Researcher: The target is the nascent polypeptide-associated complex protein from Desulfurococcaceae.

Target sequence: MFSMSPRELKRMLKKMGIDVEEYSDVDRVEIFLKNKKLVITSPQVVAFKTGGQVAFQISGVVREEEASAQPAPQQPVAEEVKISEEDIRFVMEQTGVSYEEARKALVNSKGDIIQAILAIKSAKG

Starting binder sequence: GLRPYAKIYQAKNGFAVIIIVLEPPPGMTEAQRREVERLQRESERLLREIGLDVDNPIELASPPGPFKFPSPEAMIVFLKFRVSFLKSILRAQQ

This is the structural model for those sequences.
Amino acid sequence: MFSMSPRELKRMLKKMGIDVEEYSDVDRVEIFLKNKKLVITSPQVVAFKTGGQVAFQISGVVREEEASAQPAPQQPVAEEVKISEEDIRFVMEQTGVSYEEARKALVNSKGDIIQAILAIKSAKG
Amino acid sequence: GLRPYAKIYQAKNGFAVIIIVLEPPPGMTEAQRREVERLQRESERLLREIGLDVDNPIELASPPGPFKFPSPEAMIVFLKFRVSFLKSILRAQQ
């Protein structure tokens, strides 16, 4: 069999109904596994597309990352409340609690500083 | 359950290659089956030459499952493309 270039093979695949797409500008690929994440920076990525299928061929240097050390809690997030650093520090000053306790109280009070302070003082009482 | 659609082969130095798992189409002739087997063995040998741990891949499984080909000829051309790709990786390491 003659040695064929990758370009020729790609064209043959296309004629056979398999589109081959090379992505030259991918910053990274992330693969989320059950307990960890694999990150490939500056990867070579090729996609194969046929009949509604898409598959990727990827190569590069892989780094393993632990499952996110902390996520943010899985917010059940009916809505995200915006809380500023200034608000958190003010609650800390008025109640003497830690940053995290002040932040939690503000989240629970939907950003209402007075309610957060009252909730903390009531709970500490 | 779930059939893998891809395998990740890794080297000790952190290099990895993700390989698509293939579903052979029906109707392959004996000659076509021999050619597929030859190309798969060559791919495995190249993966080992690159330094990848062929015996312990990470398997990725999700609903699409293995990649399906419209014909045996398309699978053979795809496998030739895979061999060419792996040879280029090996050459770049030298």

Modeller: Every structure and outcome here is predicted, and none comes from measurement.

Researcher: As a first step, does Gln10Lys/Gln40Asn make the binder bind the target better?

Modeller: No, predicted binding stays about the same. Binder Gln10, on the first strand, only grazes target Val62, whereas lysine rests against it and forms a salt bridge with target Glu64. Position 40, on the first helix, makes no lasting contact either way. The new charge pair may be too exposed to water to add much. The starting design remains the template, the best so far, on which the next step builds.

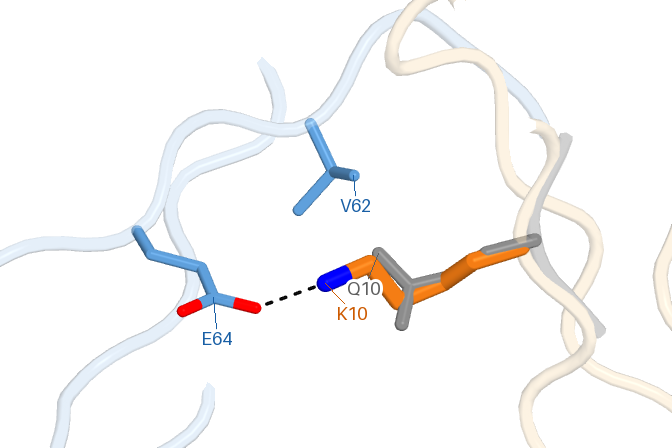
Gln10Lys beside target Val62 and Glu64, with the old side chain in gray, the new one in orange and target residues in blue. Only one of the repeated predictions is pictured each time, with dashes for its possible hydrogen bonds; the text counts only contacts that most of the models share.

Researcher: Ile20Leu/Phe81Lys would impair recognition of the target. True?

Modeller: True, predicted recognition is severely impaired. In the template, binder Ile20 on the second strand touches target Ala55, and Phe81 on the second helix lies against target Leu9, Leu13 and Phe48. The variant cannot be placed reliably on the target. Burying a charge in that greasy patch is a likely cause, though the two substitutions are not separated.

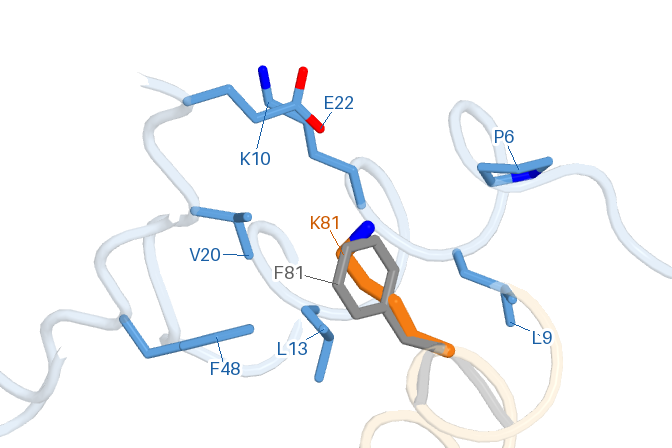
Phe81Lys among target residues including Leu9, Leu13 and Phe48.

Researcher: Is complex formation favoured or disfavoured by Lys68Leu?

Modeller: Neither; modelled formation is essentially unaffected. This binder loop residue hydrogen-bonds to target Gln53 through its backbone, so the bond survives the swap. Leucine adds packing against Gln53, and binder Phe15 picks up target Ser59, without evident benefit. The template keeps lysine.

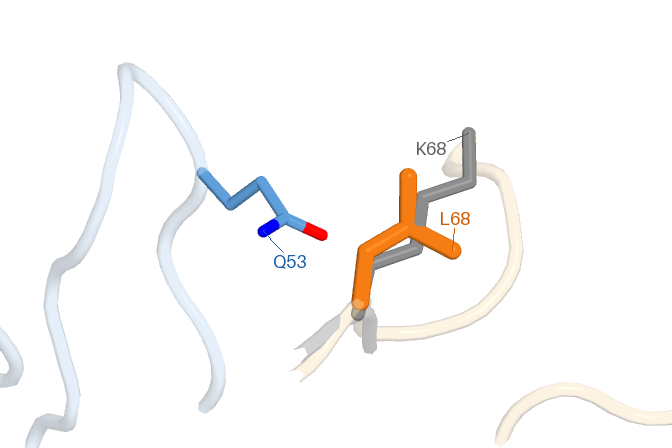
Lys68Leu next to target Gln53.

Researcher: Is Val77Leu/Phe81Val an upgrade over the template for binding?

Modeller: No, it is predicted to be a large downgrade. Both positions on the binder's second helix face the target's helix: Val77 meets target Met12, Leu13 and Met16, while Phe81 meets Leu9, Leu13 and, on a strand, Phe48. No trustworthy bound arrangement emerges for the variant. Valine may leave a hollow while leucine crowds its neighbours.

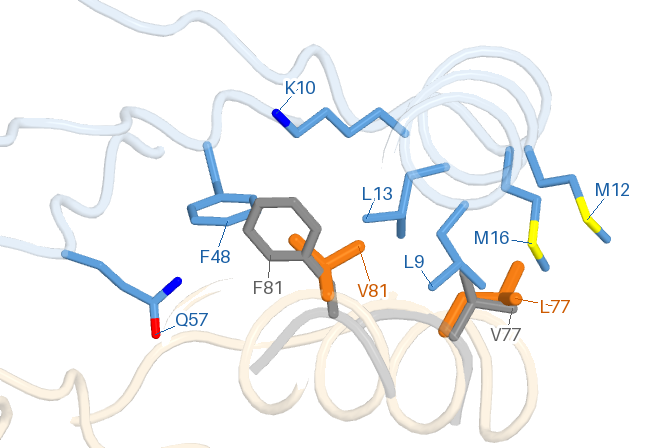
Val77Leu/Phe81Val with target Leu9, Met12, Leu13, Met16 and Phe48.

Researcher: How would you rate Phe67Glu as a modification to binding?

Modeller: Very harmful, the prediction says. Phe67 reaches from the binder's loop onto target Phe48, Thr50, Gln53 and Ala55. Glutamate holds none of these contacts, and the neighbouring backbone bond from binder Lys68 to target Gln53 goes too. A carboxylate probably prefers water to this largely nonpolar face of the target's sheet.

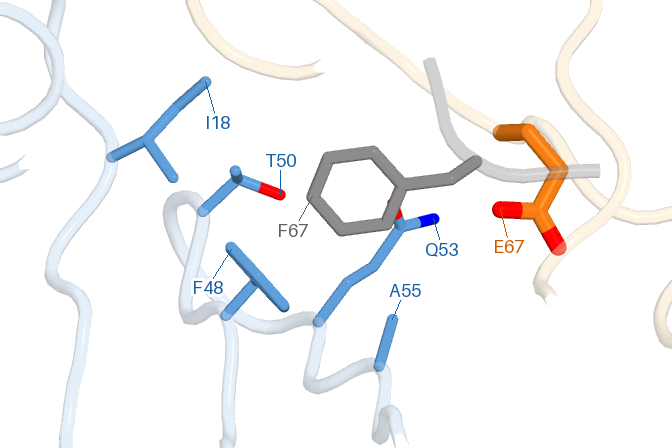
Phe67Glu with target Ile18, Phe48, Thr50, Gln53 and Ala55.

Researcher: What is the expected binding outcome of Val77Glu/Phe78Met?

Modeller: Greatly diminished binding is expected. On the binder's second helix, position 77 still touches target Met12, Leu13 and Met16, and position 78 still touches target Phe48, so the contacts alone do not explain the drop. My inference is that glutamate pays heavily for shedding water among hydrophobic side chains, although methionine could contribute.

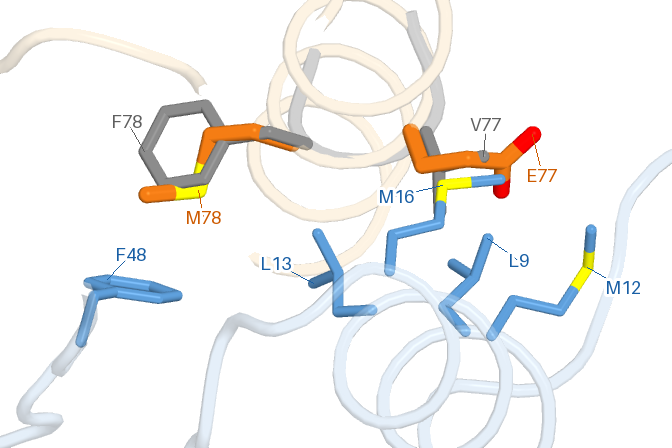
Val77Glu/Phe78Met with target Met12, Leu13, Met16 and Phe48.

Researcher: Does Ile19Leu make the binder bind better?

Modeller: Yes, predicted binding goes up. Ile19, on the binder's second strand, has no stable contact with the target, while leucine settles against target Gln57. Moving the branch one carbon farther from the backbone seems to let a side chain of the same size reach the target's strand. Ile19Leu enters the template.

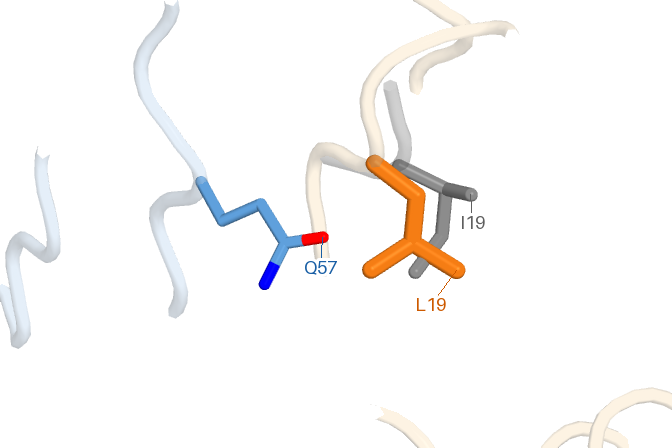
Ile19Leu beside target Gln57.

Researcher: Phe67His would impair recognition. Is that true?

Modeller: True, recognition is predicted to suffer. Histidine hydrogen-bonds to target Thr50 but gives up phenylalanine's packing across target Phe48, Thr50, Gln53 and Ala55. Binder Phe85 also gains a contact with target Val46. Apparently these gains cannot repay the nonpolar coverage lost with a smaller, more polar ring.

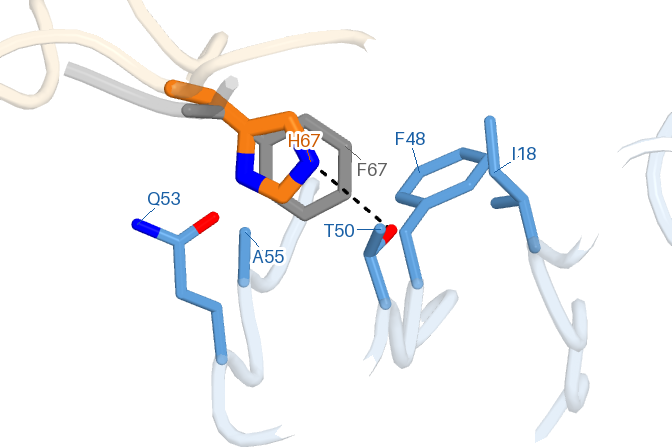
Phe67His with target Phe48, Thr50, Gln53 and Ala55.

Researcher: Does Phe78Met/Phe81Val favour or disfavour complex formation?

Modeller: Formation is disfavoured in the prediction. Methionine at binder position 78 preserves the contact with target Phe48. In the current template, Phe81 spans target Leu9, Lys10, Leu13, Val20 and Phe48, and valine lets go of Lys10 and Val20. Its shorter reach is a plausible cause, but this pair alone cannot establish that.

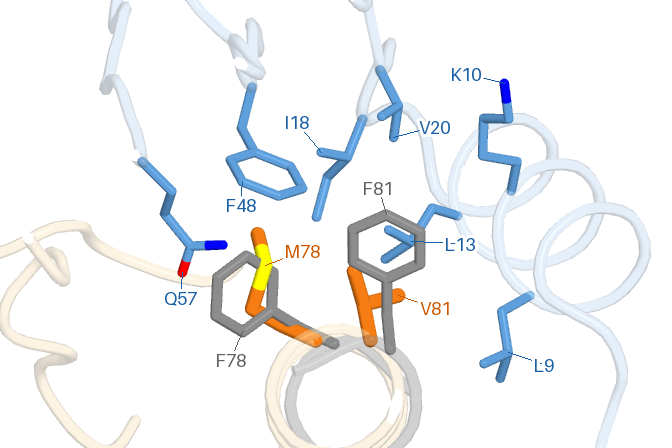
Phe78Met/Phe81Val with target Leu9, Lys10, Leu13, Val20 and Phe48.

Researcher: Would Pro70Tyr/Phe81Val be an upgrade over the template?

Modeller: No, modelled binding takes a steep downgrade. Binder Pro70, in the loop, leans on target Ile18, and tyrosine loses that contact. Val81 retains only target Leu9 and Leu13, while binder Phe78 gains Leu13. Loosening the loop and the helix together may account for the size of the loss.

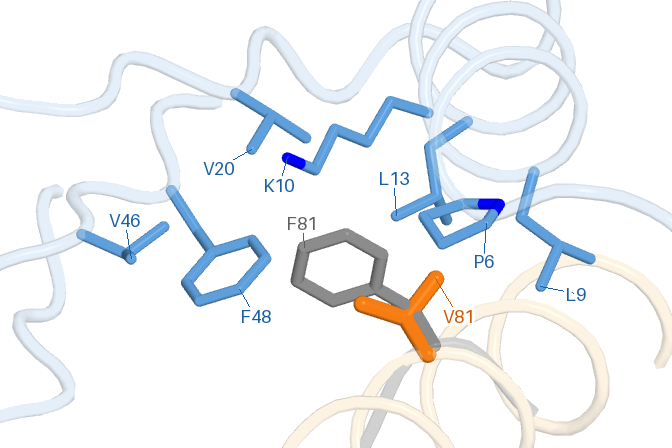
Phe81Val with target residues including Leu9, Leu13, Val20 and Phe48.

Researcher: How do you rate Phe81Val on its own?

Modeller: Harmful to predicted binding. Valine stays with target Leu9 and Lys10 but loses Leu13, Val20 and Phe48. Binder Val77 and Phe78 pick up target Leu9 and Leu13 respectively, without making up the difference. This step isolates the cost of valine and suggests that the large ring matters because it bridges the target's helix and sheet. The template keeps Phe81.

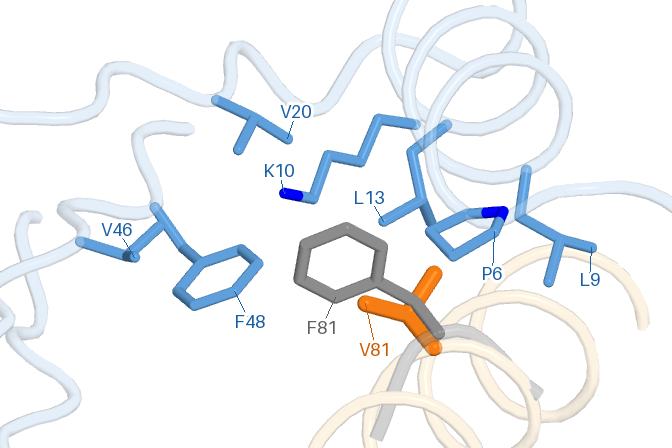
Phe81Val with target Leu9, Lys10, Leu13, Val20 and Phe48.

Researcher: What binding outcome should I expect from Ile18Thr/Phe85His?

Modeller: Expect roughly unchanged binding. On the binder's second strand, threonine keeps both isoleucine's backbone hydrogen bond with target Ile58 and its packing there. On the second helix, Phe85 only skims target Gln44, Gln57 and Ser59, and histidine skims just Gln44, so there is probably little to lose. Binder Val17 gains target Ser59, but neither substitution is carried forward.

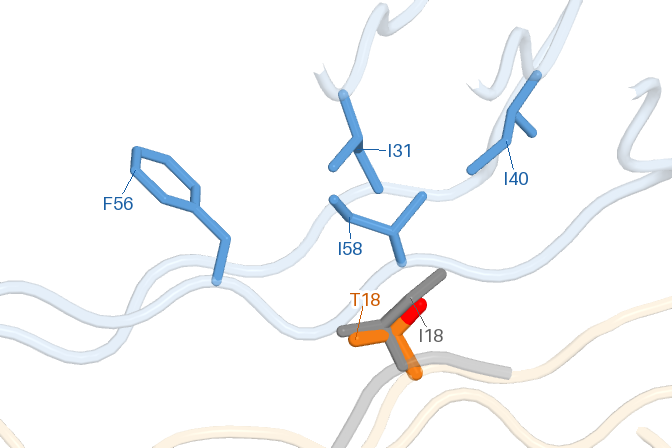
Ile18Thr with target Ile31, Ile40, Phe56 and Ile58.

Researcher: Does Ile20Val/Phe85Trp give better binding?

Modeller: Yes, computed binding rises. Valine maintains binder position 20's contact with target Ala55. Tryptophan turns the glancing contacts at 85 into packing across target Gln44, Val46, Gln57, Ile58 and Ser59, and binder Ile18 gains target Ile31. The broad indole ring is an appealing explanation, though neither substitution appears alone. Both join the template.

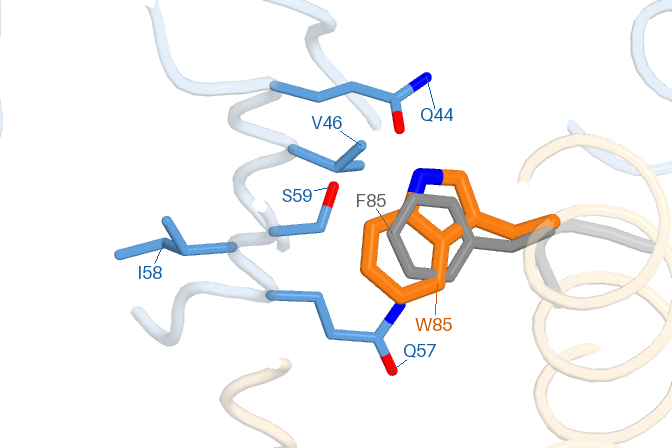
Phe85Trp with target Gln44, Val46, Gln57, Ile58 and Ser59.

Researcher: Ser84Glu would impair recognition of the target. True?

Modeller: Not true; predicted recognition stays steady. Ser84, on the binder's second helix, brushes target Pro6 and Leu9. Glutamate also extends toward target Ser3 and Met4, but all its contacts stay faint. At this rim the charge can presumably remain in water. Serine stays in the template.

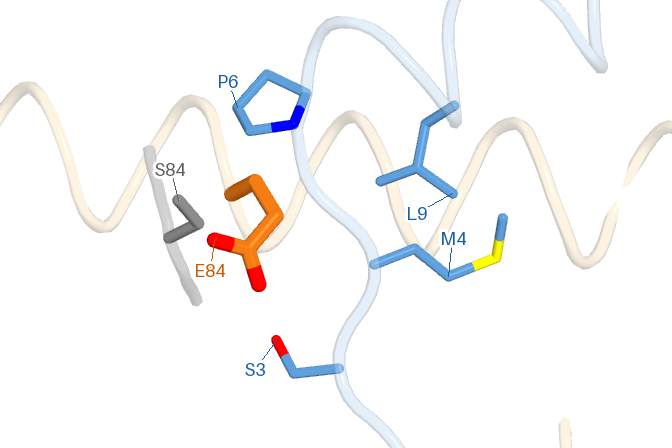
Ser84Glu near target Ser3, Met4, Pro6 and Leu9.

Researcher: Is complex formation favoured or disfavoured by Ile18Ala?

Modeller: Neither, according to the prediction. Alanine loses binder Ile18's packing against target Ile31 and Ile58 but retains the backbone bond to Ile58. Meanwhile binder Gln10 gains target Val62, and binder Phe15 gains target Ser59. Together with the threonine variant, this suggests that strand pairing matters more here than the side chain. The template is unchanged.

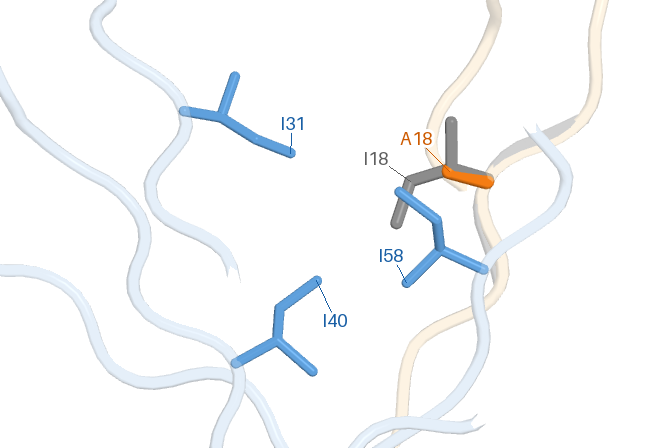
Ile18Ala with target Ile31, Ile40 and Ile58.

Researcher: Is Glu73Tyr/Ser84Trp an upgrade for binding?

Modeller: No, it is modelled as a sideways move. Along the binder's second helix, Glu73 hardly reaches target Met16, whereas tyrosine lies against Met12 and Met16. Tryptophan firms up serine's light contact with target Pro6. However, binder Phe81 loses target Leu13, so gains at the edges may be offset at the centre. Neither substitution is kept.

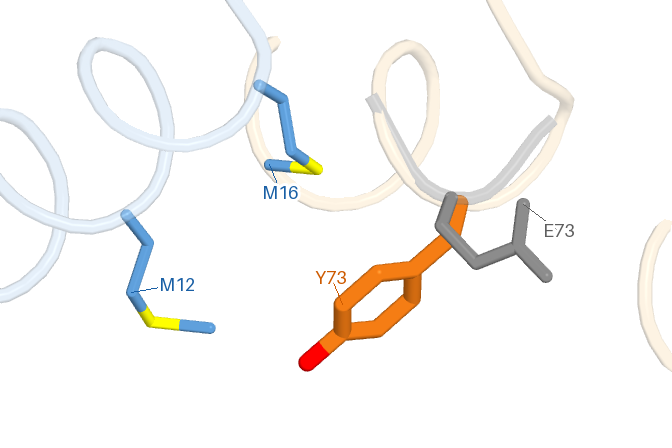
Glu73Tyr beside target Met12 and Met16.

Researcher: How would you rate Phe67Met?

Modeller: Most likely neutral for predicted binding. Methionine keeps the ring's contacts with target Phe48 and Ala55 and trades Thr50 and Gln53 for target Ile18, while binder Pro66 gains a backbone bond to Gln53. Set beside glutamate and histidine, this implies that the site needs hydrophobic bulk, aromatic or otherwise. The template retains phenylalanine.

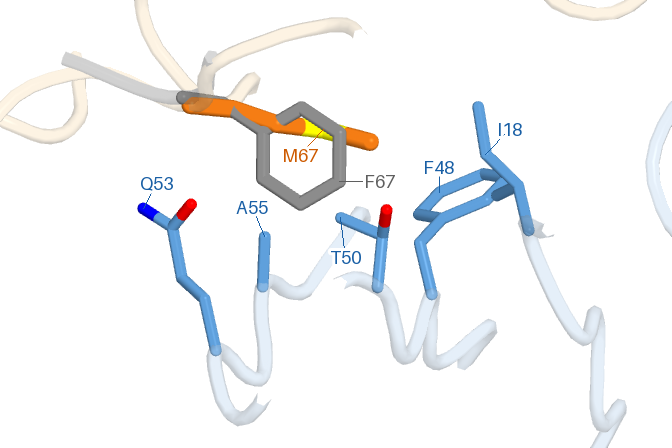
Phe67Met with target Ile18, Phe48, Thr50, Gln53 and Ala55.

Researcher: What is the expected binding outcome of Val20Pro?

Modeller: Improved binding is expected. Binder Val20 touches only target Ala55, while proline fits against Ala55, Phe56 and Gln57. The gain comes even though target Gln57 loses its packing with binder Leu19 and a hydrogen bond with binder Arg82. Proline often disrupts strands because it lacks a backbone amide hydrogen, but this position makes no backbone bond to the target, and the rigid ring may suit the local shape. Val20Pro enters the template.

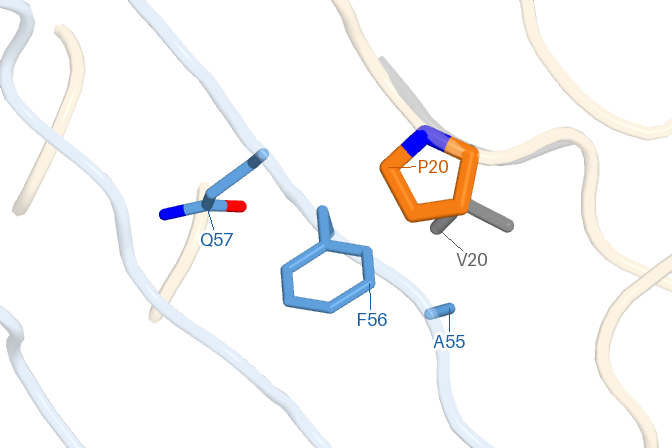
Val20Pro with target Ala55, Phe56 and Gln57.

Researcher: Which design comes out best overall?

Modeller: The one carrying Ile19Leu/Ile20Pro/Phe85Trp relative to the start. It is predicted to bind far better than the starting design, with a confidently modelled interface.

Its sequence: GLRPYAKIYQAKNGFAVILPVLEPPPGMTEAQRREVERLQRESERLLREIGLDVDNPIELASPPGPFKFPSPEAMIVFLKFRVSWLKSILRAQQ

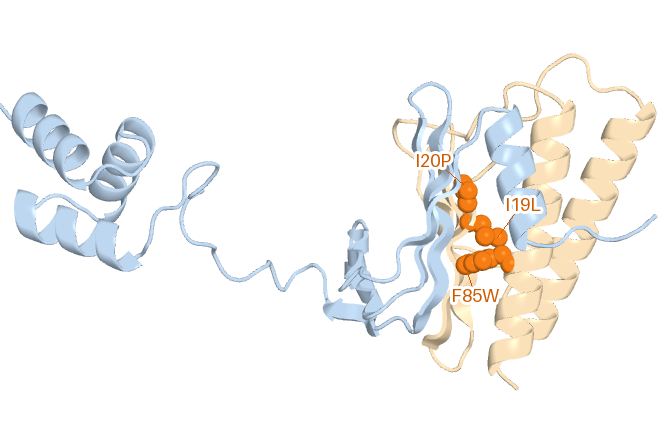
The whole final complex, with the target in pale blue, the binder in pale orange and the side chains that differ from the start as orange spheres.

Researcher: So what does this target want from a binder?

Modeller: The predictions favour a paired strand backed by hydrophobic packing. Binder Gly14, Ala16 and Ile18 form backbone hydrogen bonds with target Val62, Gly60 and Ile58, and position 18 tolerates smaller side chains. Further along, proline is favoured at 20. Leucine is preferred to isoleucine at 19, though that comparison precedes the proline.

In the binder's loop, position 67 calls for a sizeable nonpolar residue, phenylalanine or methionine, over target Phe48 and Ala55. On the second helix, the favoured design sets Val77 against the target's helix, Phe78 against target Phe48, and the large ring of Phe81 between helix and sheet. Trp85 extends coverage over the sheet, with its benefit seen only as part of a pair.

The predictions argue against charged or polar residues at 67 and against shrinking 81. Charges at 77 and 81 also look damaging, on the evidence of paired substitutions. Extra contacts around the rim, at binder positions 10, 68, 73 and 84, bring no clear predicted gain, so the hydrophobic centre deserves priority.